The target is a DUF1415 domain-containing protein from Methylococcaceae.

Target sequence: MTETDQHQIINATRNWLASVVIGLNLCPFARHEWEKNRIRYAVINHTDIADCLENVIEECIVLDADESIETTLLIYPHQFQAFEEYLDFLALAEEIMELQDYQGTYQVASFHPGYHFNGEEPDDAANYTNRSPYPMLHILREDSIEQAILNHPDPDGIPRRNIELTRQLGGDKLKALLAKCQQGSSAN

Starting minibinder sequence: MNKEVIEKMKDMTSDEAADYLEDVGKQMVAEGASKEDLMELWYAYKRDPIAEQMFNAYLFVFFLSLFK

Folding the sequences together gives this model.
Amino acid sequence: MTETDQHQIINATRNWLASVVIGLNLCPFARHEWEKNRIRYAVINHTDIADCLENVIEECIVLDADESIETTLLIYPHQFQAFEEYLDFLALAEEIMELQDYQGTYQVASFHPGYHFNGEEPDDAANYTNRSPYPMLHILREDSIEQAILNHPDPDGIPRRNIELTRQLGGDKLKALLAKCQQGSSAN
Amino acid sequence: MNKEVIEKMKDMTSDEAADYLEDVGKQMVAEGASKEDLMELWYAYKRDPIAEQMFNAYLFVFFLSLFK
Repeated sequence: MTETDQHQIINATRNWLASVVIGLNLCPFARHEWEKNRIRYAVINHTDIADCLENVIEECIVLDADESIETTLLIYPHQFQAFEEYLDFLALAEEIMELQDYQGTYQVASFHPGYHFNGEEPDDAANYTNRSPYPMLHILREDSIEQAILNHPDPDGIPRRNIELTRQLGGDKLKALLAKCQQGSSAN
Repeated sequence: MNKEVIEKMKDMTSDEAADYLEDVGKQMVAEGASKEDLMELWYAYKRDPIAEQMFNAYLFVFFLSLFK
């Protein structure tokens, strides 16, 4: 993968964060970190699962060493395209992080282009709360989440609010927002 | 108790599970559970593969918010 392709992938991810995650306020804690440039974007080109898992731990080590990075998005542009393969990888990533004693320090939020909540209809607009331009793992610092809660007026309402909002907007509008992120049409 | 909560969730949609886990957390705190007790439930839940298709992103936040 060329350096130009990597920049395009990161740019699409930044557009998604700005227009969907932050723009729809799906994660009310994300705007500050985005504005302060504290989000690390790691594009993972490995195709072997063992190498992909090793990269998860390597990114945890990067977070250990550099407090200026608040959170990391591991982006898999060429792997885990099928949602079932992504879920299998995610389960292995969770397991290796526990074995390496990261439980209680870091946790992972899941994002995938075909994300589908258990027991919900595949076309349910609420699925778009976790749909992203690429398969991703979002590594979060548990301490950062705890600090963010101190300043949020209603942190326990976020999931229900996101479900209601996405269903009000509808899947067609949300699909169009996601598609626009990869066209490279937004200003820098 | 943690096993019973997780086993019951396997029969639920993500909408139902979100409501259920909120109620479980509220009930545990009302009965005197510590923050550590709720975190134990959270990590037991996250170890189950079904958790990867649930509304996880904010459940952790919700549990912590009960001690805000």

All the complexes described here are computed models, and the binding outcomes are predictions drawn from them rather than measurements.

The first mutant combines p.Asp15Ser, p.Glu52Gln and p.Ala57Asn in the binder and is predicted to stabilize the complex. Asp15, in helix 2, forms a salt bridge with target Arg167 but also sits close to the like charge of target Glu120. Serine gives up the bridge, keeps the backbone hydrogen bond to Glu120 and adds a second bond to it. Glu52, in helix 4, has a similar clash of charge with target Glu94. Neutral glutamine removes it, stays against target Leu90, and gains both contact with target Leu87 and a hydrogen bond to its backbone. Asn57, in helix 5, only grazes target Ala109, and binder Asp19 loses its salt bridge to target Arg160.

Relief of two repulsions is a plausible source of the gain, although no substitution can be credited alone. All three go forward as the baseline, the best design so far.

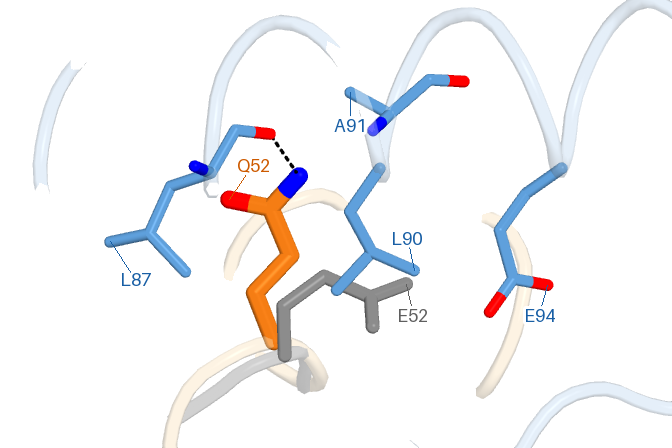
The p.Glu52Gln substitution beside target Leu87, Leu90, Ala91 and Glu94, with the old side chain in gray, the new one in orange and target residues in blue. Throughout, dashed lines are the polar contacts of just the one model drawn; the description keeps to bonds found in a majority of the models.

Introducing p.Trp42Leu, p.Gln52Met and p.Met54Tyr together is expected to reduce affinity. Trp42, in helix 3, makes only a glancing contact with target Gln107, and leucine makes no lasting one. Met52 loses all of the glutamine's contacts with target Leu87, Leu90 and Tyr115, while its neighbor Gln53 lets go of target Phe83 and the backbone of His116. Binder Lys46 also loses a hydrogen bond to the backbone of target Val108. There are gains, as the loop residue Tyr54 reaches target Phe117 and binder Asn57 engages target Gln107 and Ala109, but they seem not to make up for the loosening of helix 4. The baseline stays.

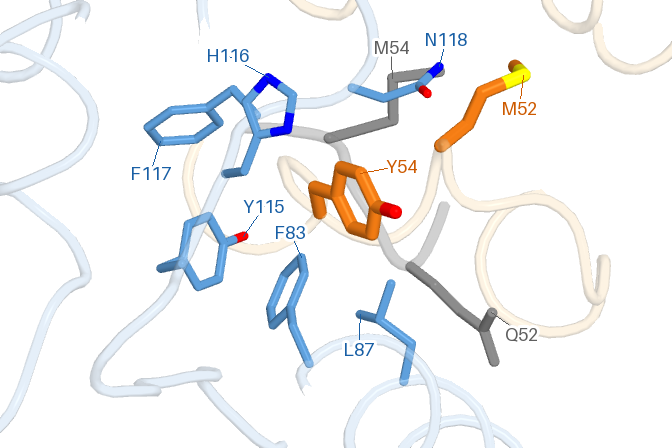
The p.Gln52Met and p.Met54Tyr substitutions, with the old binder superposed on the new pose, near target Phe83, Leu87, Tyr115, His116, Phe117 and Asn118.

A mutant carrying p.Lys46Arg, p.Phe60Met and p.Phe62Leu is predicted to diminish binding. In helix 3, arginine reproduces the lysine's salt bridge to target Glu94 and its hydrogen bond to the Val108 backbone. The differences show in helix 5, where Met60 keeps target Gln107 and Ile145 but misses Glu142, and Leu62 scarcely reaches target Asp156, against which the phenylalanine rests. Binder Ser14 also parts from target Phe117. Losing two broad aromatic faces is the likeliest cost, though the effects cannot be separated, and none of the three is kept.

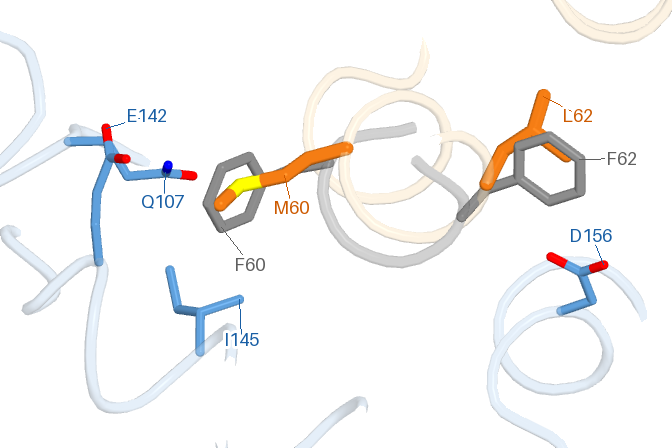
The p.Phe60Met and p.Phe62Leu substitutions with target Gln107, Glu142, Ile145 and Asp156.

With p.Phe55Leu alone, predicted affinity is essentially unchanged. Phe55 lies in the loop between helices 4 and 5 and touches a hydrophobic patch formed by target Phe117 and Ile163. Leucine holds on to Phe117 only, while contacts appear between binder Ile50 and target Asn118 and between binder Asn57 and target Ala109. An aromatic ring is apparently dispensable here, but with nothing gained the baseline retains Phe55.

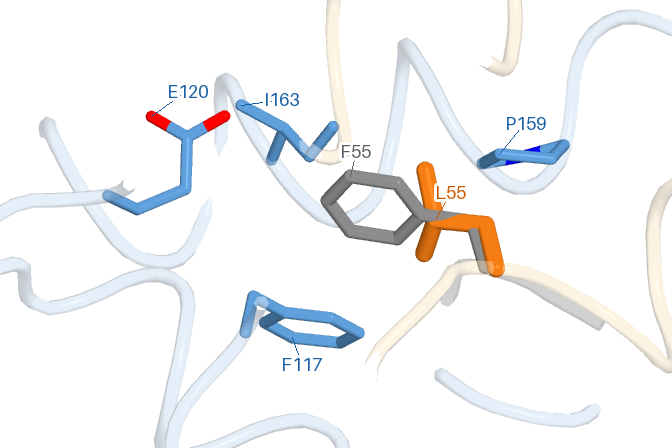
The p.Phe55Leu substitution among target Phe117, Glu120, Pro159 and Ile163.

At the same position, p.Phe55Val is predicted to destabilize the complex. Valine has no sustained contact with the target, and the effect spreads: binder Met12 loses its backbone hydrogen bond to target Asn118, and binder Thr13 and Ser14 come away from target Gly119 and Phe117. Valine is probably too short to reach the patch, and filling this space may help seat the start of helix 2 against the same target loop. Phenylalanine remains.

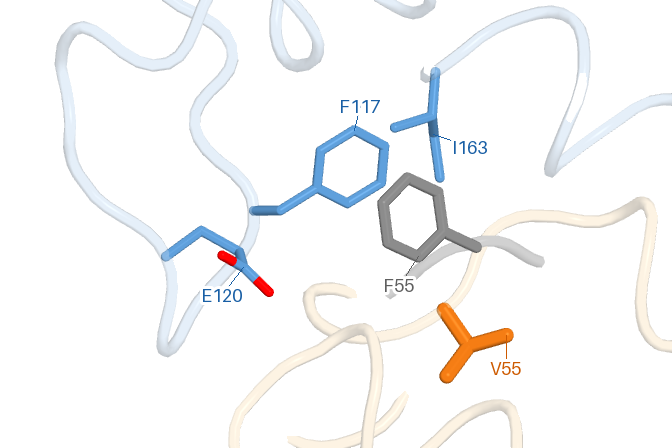
The p.Phe55Val substitution with target Phe117, Glu120 and Ile163.

The p.Phe55Met mutant is expected to bind about as well as the baseline. Methionine reaches both target Phe117 and Ile163, the contacts of binder residues 12 to 14 survive, and binder Ile50 picks up target Asn118. This supports the idea that hydrophobic reach matters more than aromaticity at position 55. The baseline is unchanged.

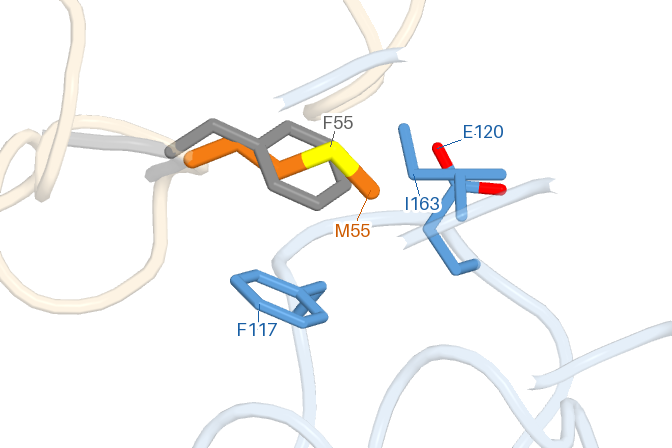
The p.Phe55Met substitution with target Phe117, Glu120 and Ile163.

In helix 2, p.Glu22Trp is expected to reduce affinity. The glutamate forms a salt bridge with target Arg160, whereas tryptophan lies against target Asp156. A large ring beside a carboxylate seems a poor exchange for a complementary charge pair, so Glu22 is kept.

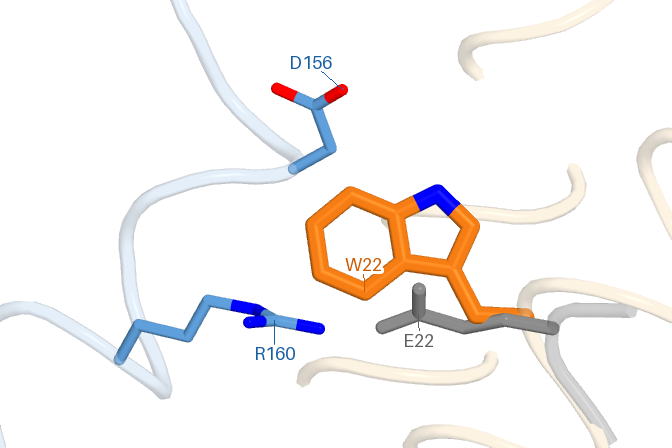
The p.Glu22Trp substitution near target Asp156 and Arg160.

The helix 5 substitution p.Asn56Thr is predicted to boost binding. Neither side chain makes a persistent contact with the target, so direct interactions do not explain the result. What changes is the surroundings: binder Asn57 now hydrogen-bonds to target Gln107 and lies against Ala109, and binder Trp42 settles onto Gln107. Threonine may subtly adjust how the beginning of the helix sits. Thr56 joins the baseline.

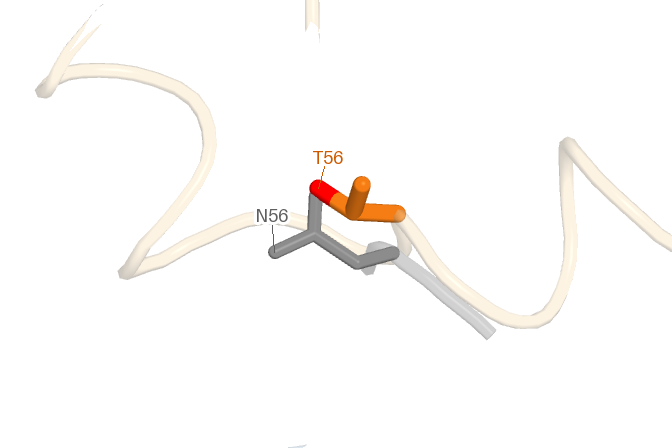
The p.Asn56Thr substitution, with no target residue near enough to be drawn.

For p.Met54Lys, the prediction is a less stable complex. Methionine simply rests against target Asn118, and lysine keeps that contact while adding hydrogen bonds to the residue, including its backbone. However, binder Met12, Thr13 and Ser14 lose their contacts with target Asn118, Gly119 and Phe117, as they do with Val55. The new bonds appear to come at the expense of an existing network, and Met54 stays.

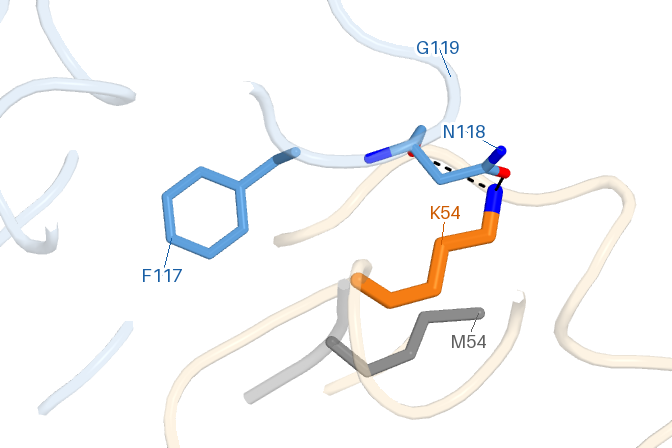
The p.Met54Lys substitution beside target Phe117, Asn118 and Gly119.

Together, p.Lys35Val, p.Ile50Gly and p.Val61Asn are predicted to destabilize the complex severely. The mutant cannot be placed reliably on the target, so only the old contacts can guide us. Lys35, in helix 3, pairs with target Glu146; Ile50, in helix 4, brushes target Asn118; and Val61, in helix 5, nestles against target Phe29 and Ile149. Removing a salt bridge, putting flexible glycine in a helix and placing an amide on a hydrophobic surface could each do harm. All three are discarded.

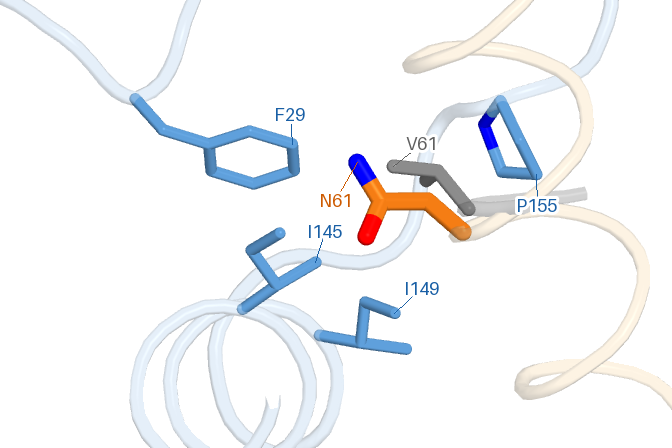
The p.Val61Asn substitution, with the mutant superposed on the earlier design's pose, near target Phe29, Ile145, Ile149 and Pro155.

On its own, p.Phe60Ala is expected to reduce affinity sharply. The phenylalanine ring spans target Gln107, Glu142 and Ile145, while alanine retains only a faint contact with Gln107. Binder Asn57 also loses its hydrogen bond to Gln107, and a new bond from binder Tyr43 to the backbone of target Gly104 does not compensate. The bulk of Phe60 seems to anchor helix 5, and it is retained.

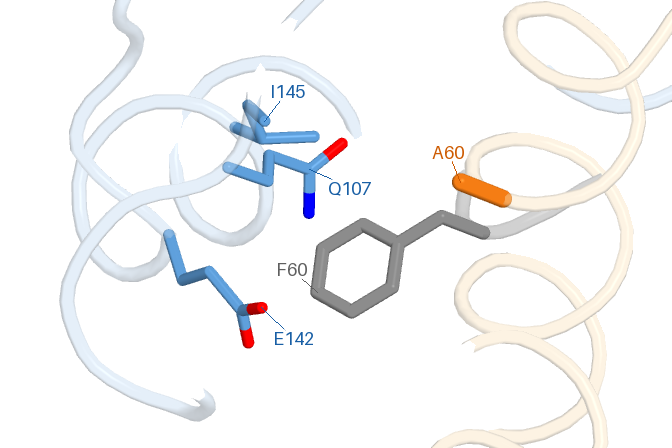
The p.Phe60Ala substitution with target Gln107, Glu142 and Ile145.

The charge reversal p.Lys35Glu is predicted to diminish binding greatly. The salt bridge to target Glu146 gives way to two neighboring carboxylates, and binder Asn57 again loses its bond to target Gln107. Turning attraction into repulsion is the natural explanation, and it fits the poor showing of the triple mutant that also lacks this lysine. The baseline keeps Lys35.

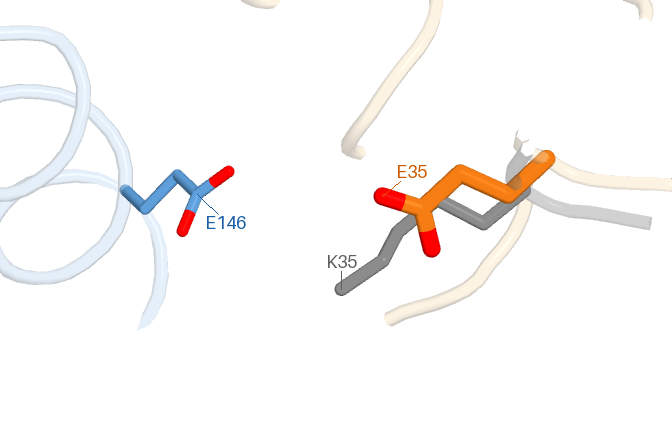
The p.Lys35Glu substitution opposite target Glu146.

A large drop in affinity is expected from p.Lys46Phe. Lysine lies along target Glu94, forms a salt bridge with it and donates a hydrogen bond to the backbone of target Val108. Phenylalanine preserves only the nonpolar contact with Glu94, probably leaving the carboxylate and the backbone carbonyl without a partner. Binder Tyr43 gains a bond to the target Gly104 backbone, to little apparent benefit. Lys46 is kept.

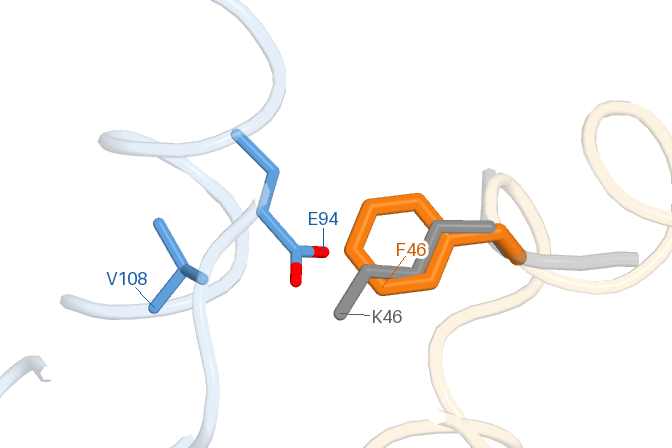
The p.Lys46Phe substitution with target Glu94 and Val108.

At the binder's C-terminus, p.Lys68Arg is predicted to destabilize the complex. Lysine touches target Leu150, whereas arginine lies against target Pro155 and hydrogen-bonds to the backbones of Ile149 and His152. These contacts look at least as good and do not account for the outcome. The baseline continues with lysine.

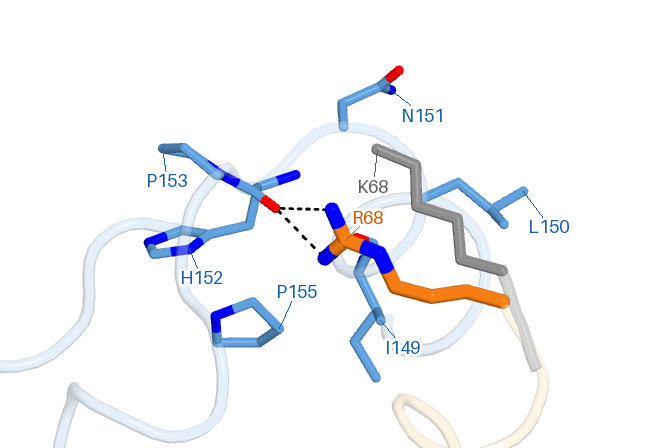
The p.Lys68Arg substitution near target Ile149, Leu150, His152 and Pro155.

The p.Tyr58Ile mutant is expected to lose much of its affinity. Tyr58, in helix 5, covers target Ile158 and Pro159, and the shorter, branched isoleucine reaches only the proline. Next door, binder Asn57 loses both target Gln107 and Ala109. The full tyrosine side chain may be needed to hold this part of the helix in place, and it stays.

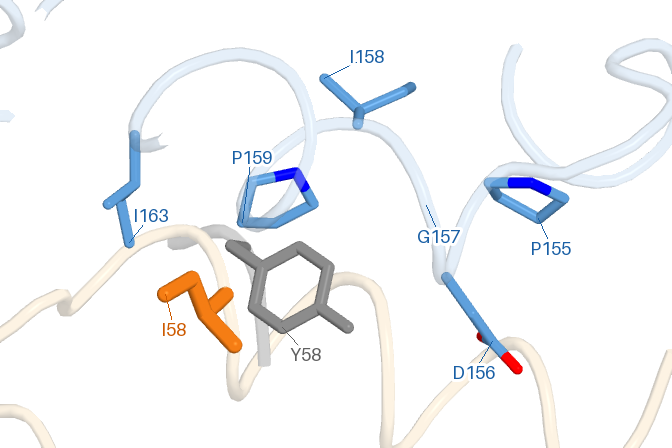
The p.Tyr58Ile substitution beside the target segment from Pro155 to Pro159, and Ile163.

Combining p.Met54Asn, p.Tyr58Phe and p.Val61Asn is predicted to diminish binding markedly. Asn54 only skims target Tyr115, Phe117 and Asn118. Phe58, like isoleucine, keeps target Pro159 but loses Ile158, and Asn61 keeps target Ile149 but loses Phe29. Binder Asn57 again parts from target Gln107 and Ala109, while binder Tyr43 gains its bond to target Gly104. The pattern hints that a ring alone cannot replace Tyr58 and that position 61 prefers a nonpolar residue, but neither point is isolated here. The baseline stands.

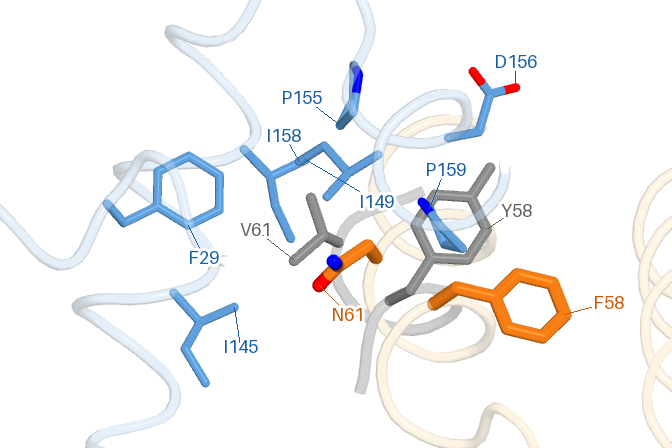
The p.Tyr58Phe and p.Val61Asn substitutions with target Phe29, Ile149, Ile158, Pro159 and their neighbors.

Back in the loop, p.Phe55Ile is expected to reduce affinity. In the current baseline the phenylalanine touches target Phe117, Pro159 and Ile163, whereas isoleucine just grazes Phe117. Binder Thr56 gains contact with Phe117 and binder Tyr58 bonds to the backbone of target Leu26, but binder residues 12 to 14 lose the same contacts as with valine. Since leucine and methionine are tolerated, branching at the beta carbon looks like the shared problem, probably because it puts bulk near the backbone instead of out on the patch. Phe55 remains.

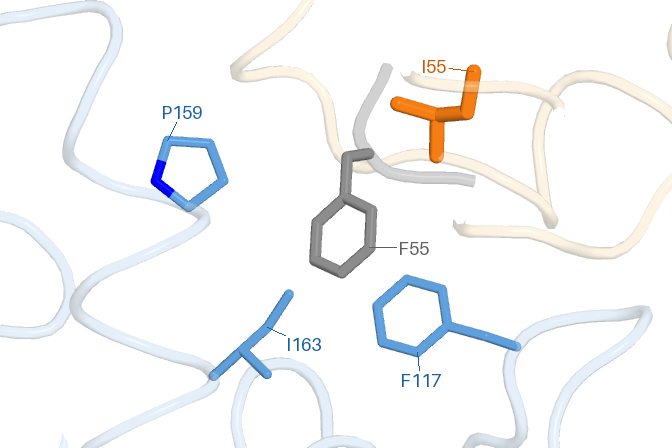
The p.Phe55Ile substitution with target Phe117, Pro159 and Ile163.

In helix 2, p.Ala18Ile is expected to enhance affinity. Alanine has no regular contact with the target, but isoleucine reaches target Pro159, joining binder Phe55 and Tyr58 around that ring. The added hydrophobic contact appears to outweigh two small costs: binder Glu22 comes close to the like charge of target Asp156, and binder Lys68 leaves target Leu150. Ile18 is carried forward.

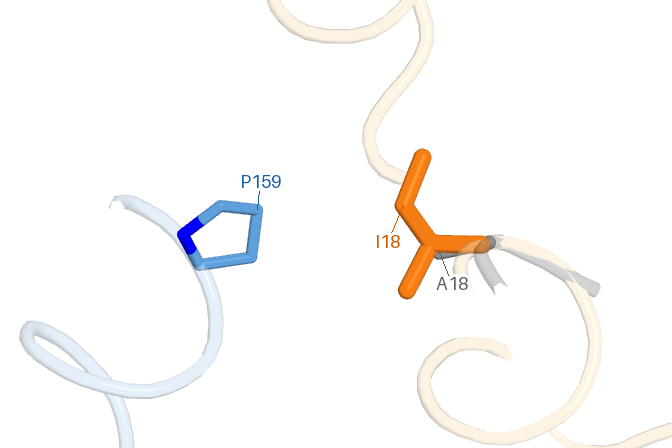
The p.Ala18Ile substitution next to target Pro159.

This mutant is the best design of the run. It carries p.Asp15Ser, p.Ala18Ile, p.Glu52Gln, p.Asn56Thr and p.Ala57Asn, has a confidently modeled interface, and is predicted to bind far better than the starting design.

Final minibinder sequence: MNKEVIEKMKDMTSSEAIDYLEDVGKQMVAEGASKEDLMELWYAYKRDPIAQQMFTNYLFVFFLSLFK

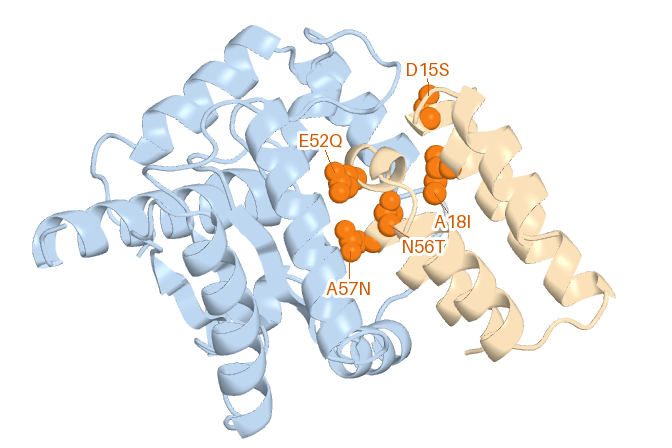
The whole final complex, with the target in pale blue, the binder in pale orange and side chains that differ from the start as orange spheres.

For this target, the predictions favor a hydrophobic center built on binder helix 5 and the loop before it. That means a large ring at position 60 against target Gln107, Glu142 and Ile145, tyrosine at 58 over target Ile158 and Pro159, and probably a nonpolar residue at 61 against target Phe29 and Ile149. Position 55 takes phenylalanine, leucine or methionine to reach target Phe117, and isoleucine at 18 extends the cluster around target Pro159. Threonine is preferred to asparagine at 56, apparently for indirect reasons.

Around this center, the models favor complementary charges: binder Lys35 for target Glu146, binder Lys46 for target Glu94 and binder Glu22 for target Arg160. Neutral polar residues at 15 and 52, tested only together with Asn57, seem to suit the neighborhoods of target Glu120 and Glu94 better than acids do. The predictions argue against shrinking the aromatic anchors at 58 and 60, using valine or isoleucine at 55, trading salt bridges for bulky rings, and adding hydrogen bonds that cost binder residues 12 to 14 their hold on the target loop from Phe117 to Gly119.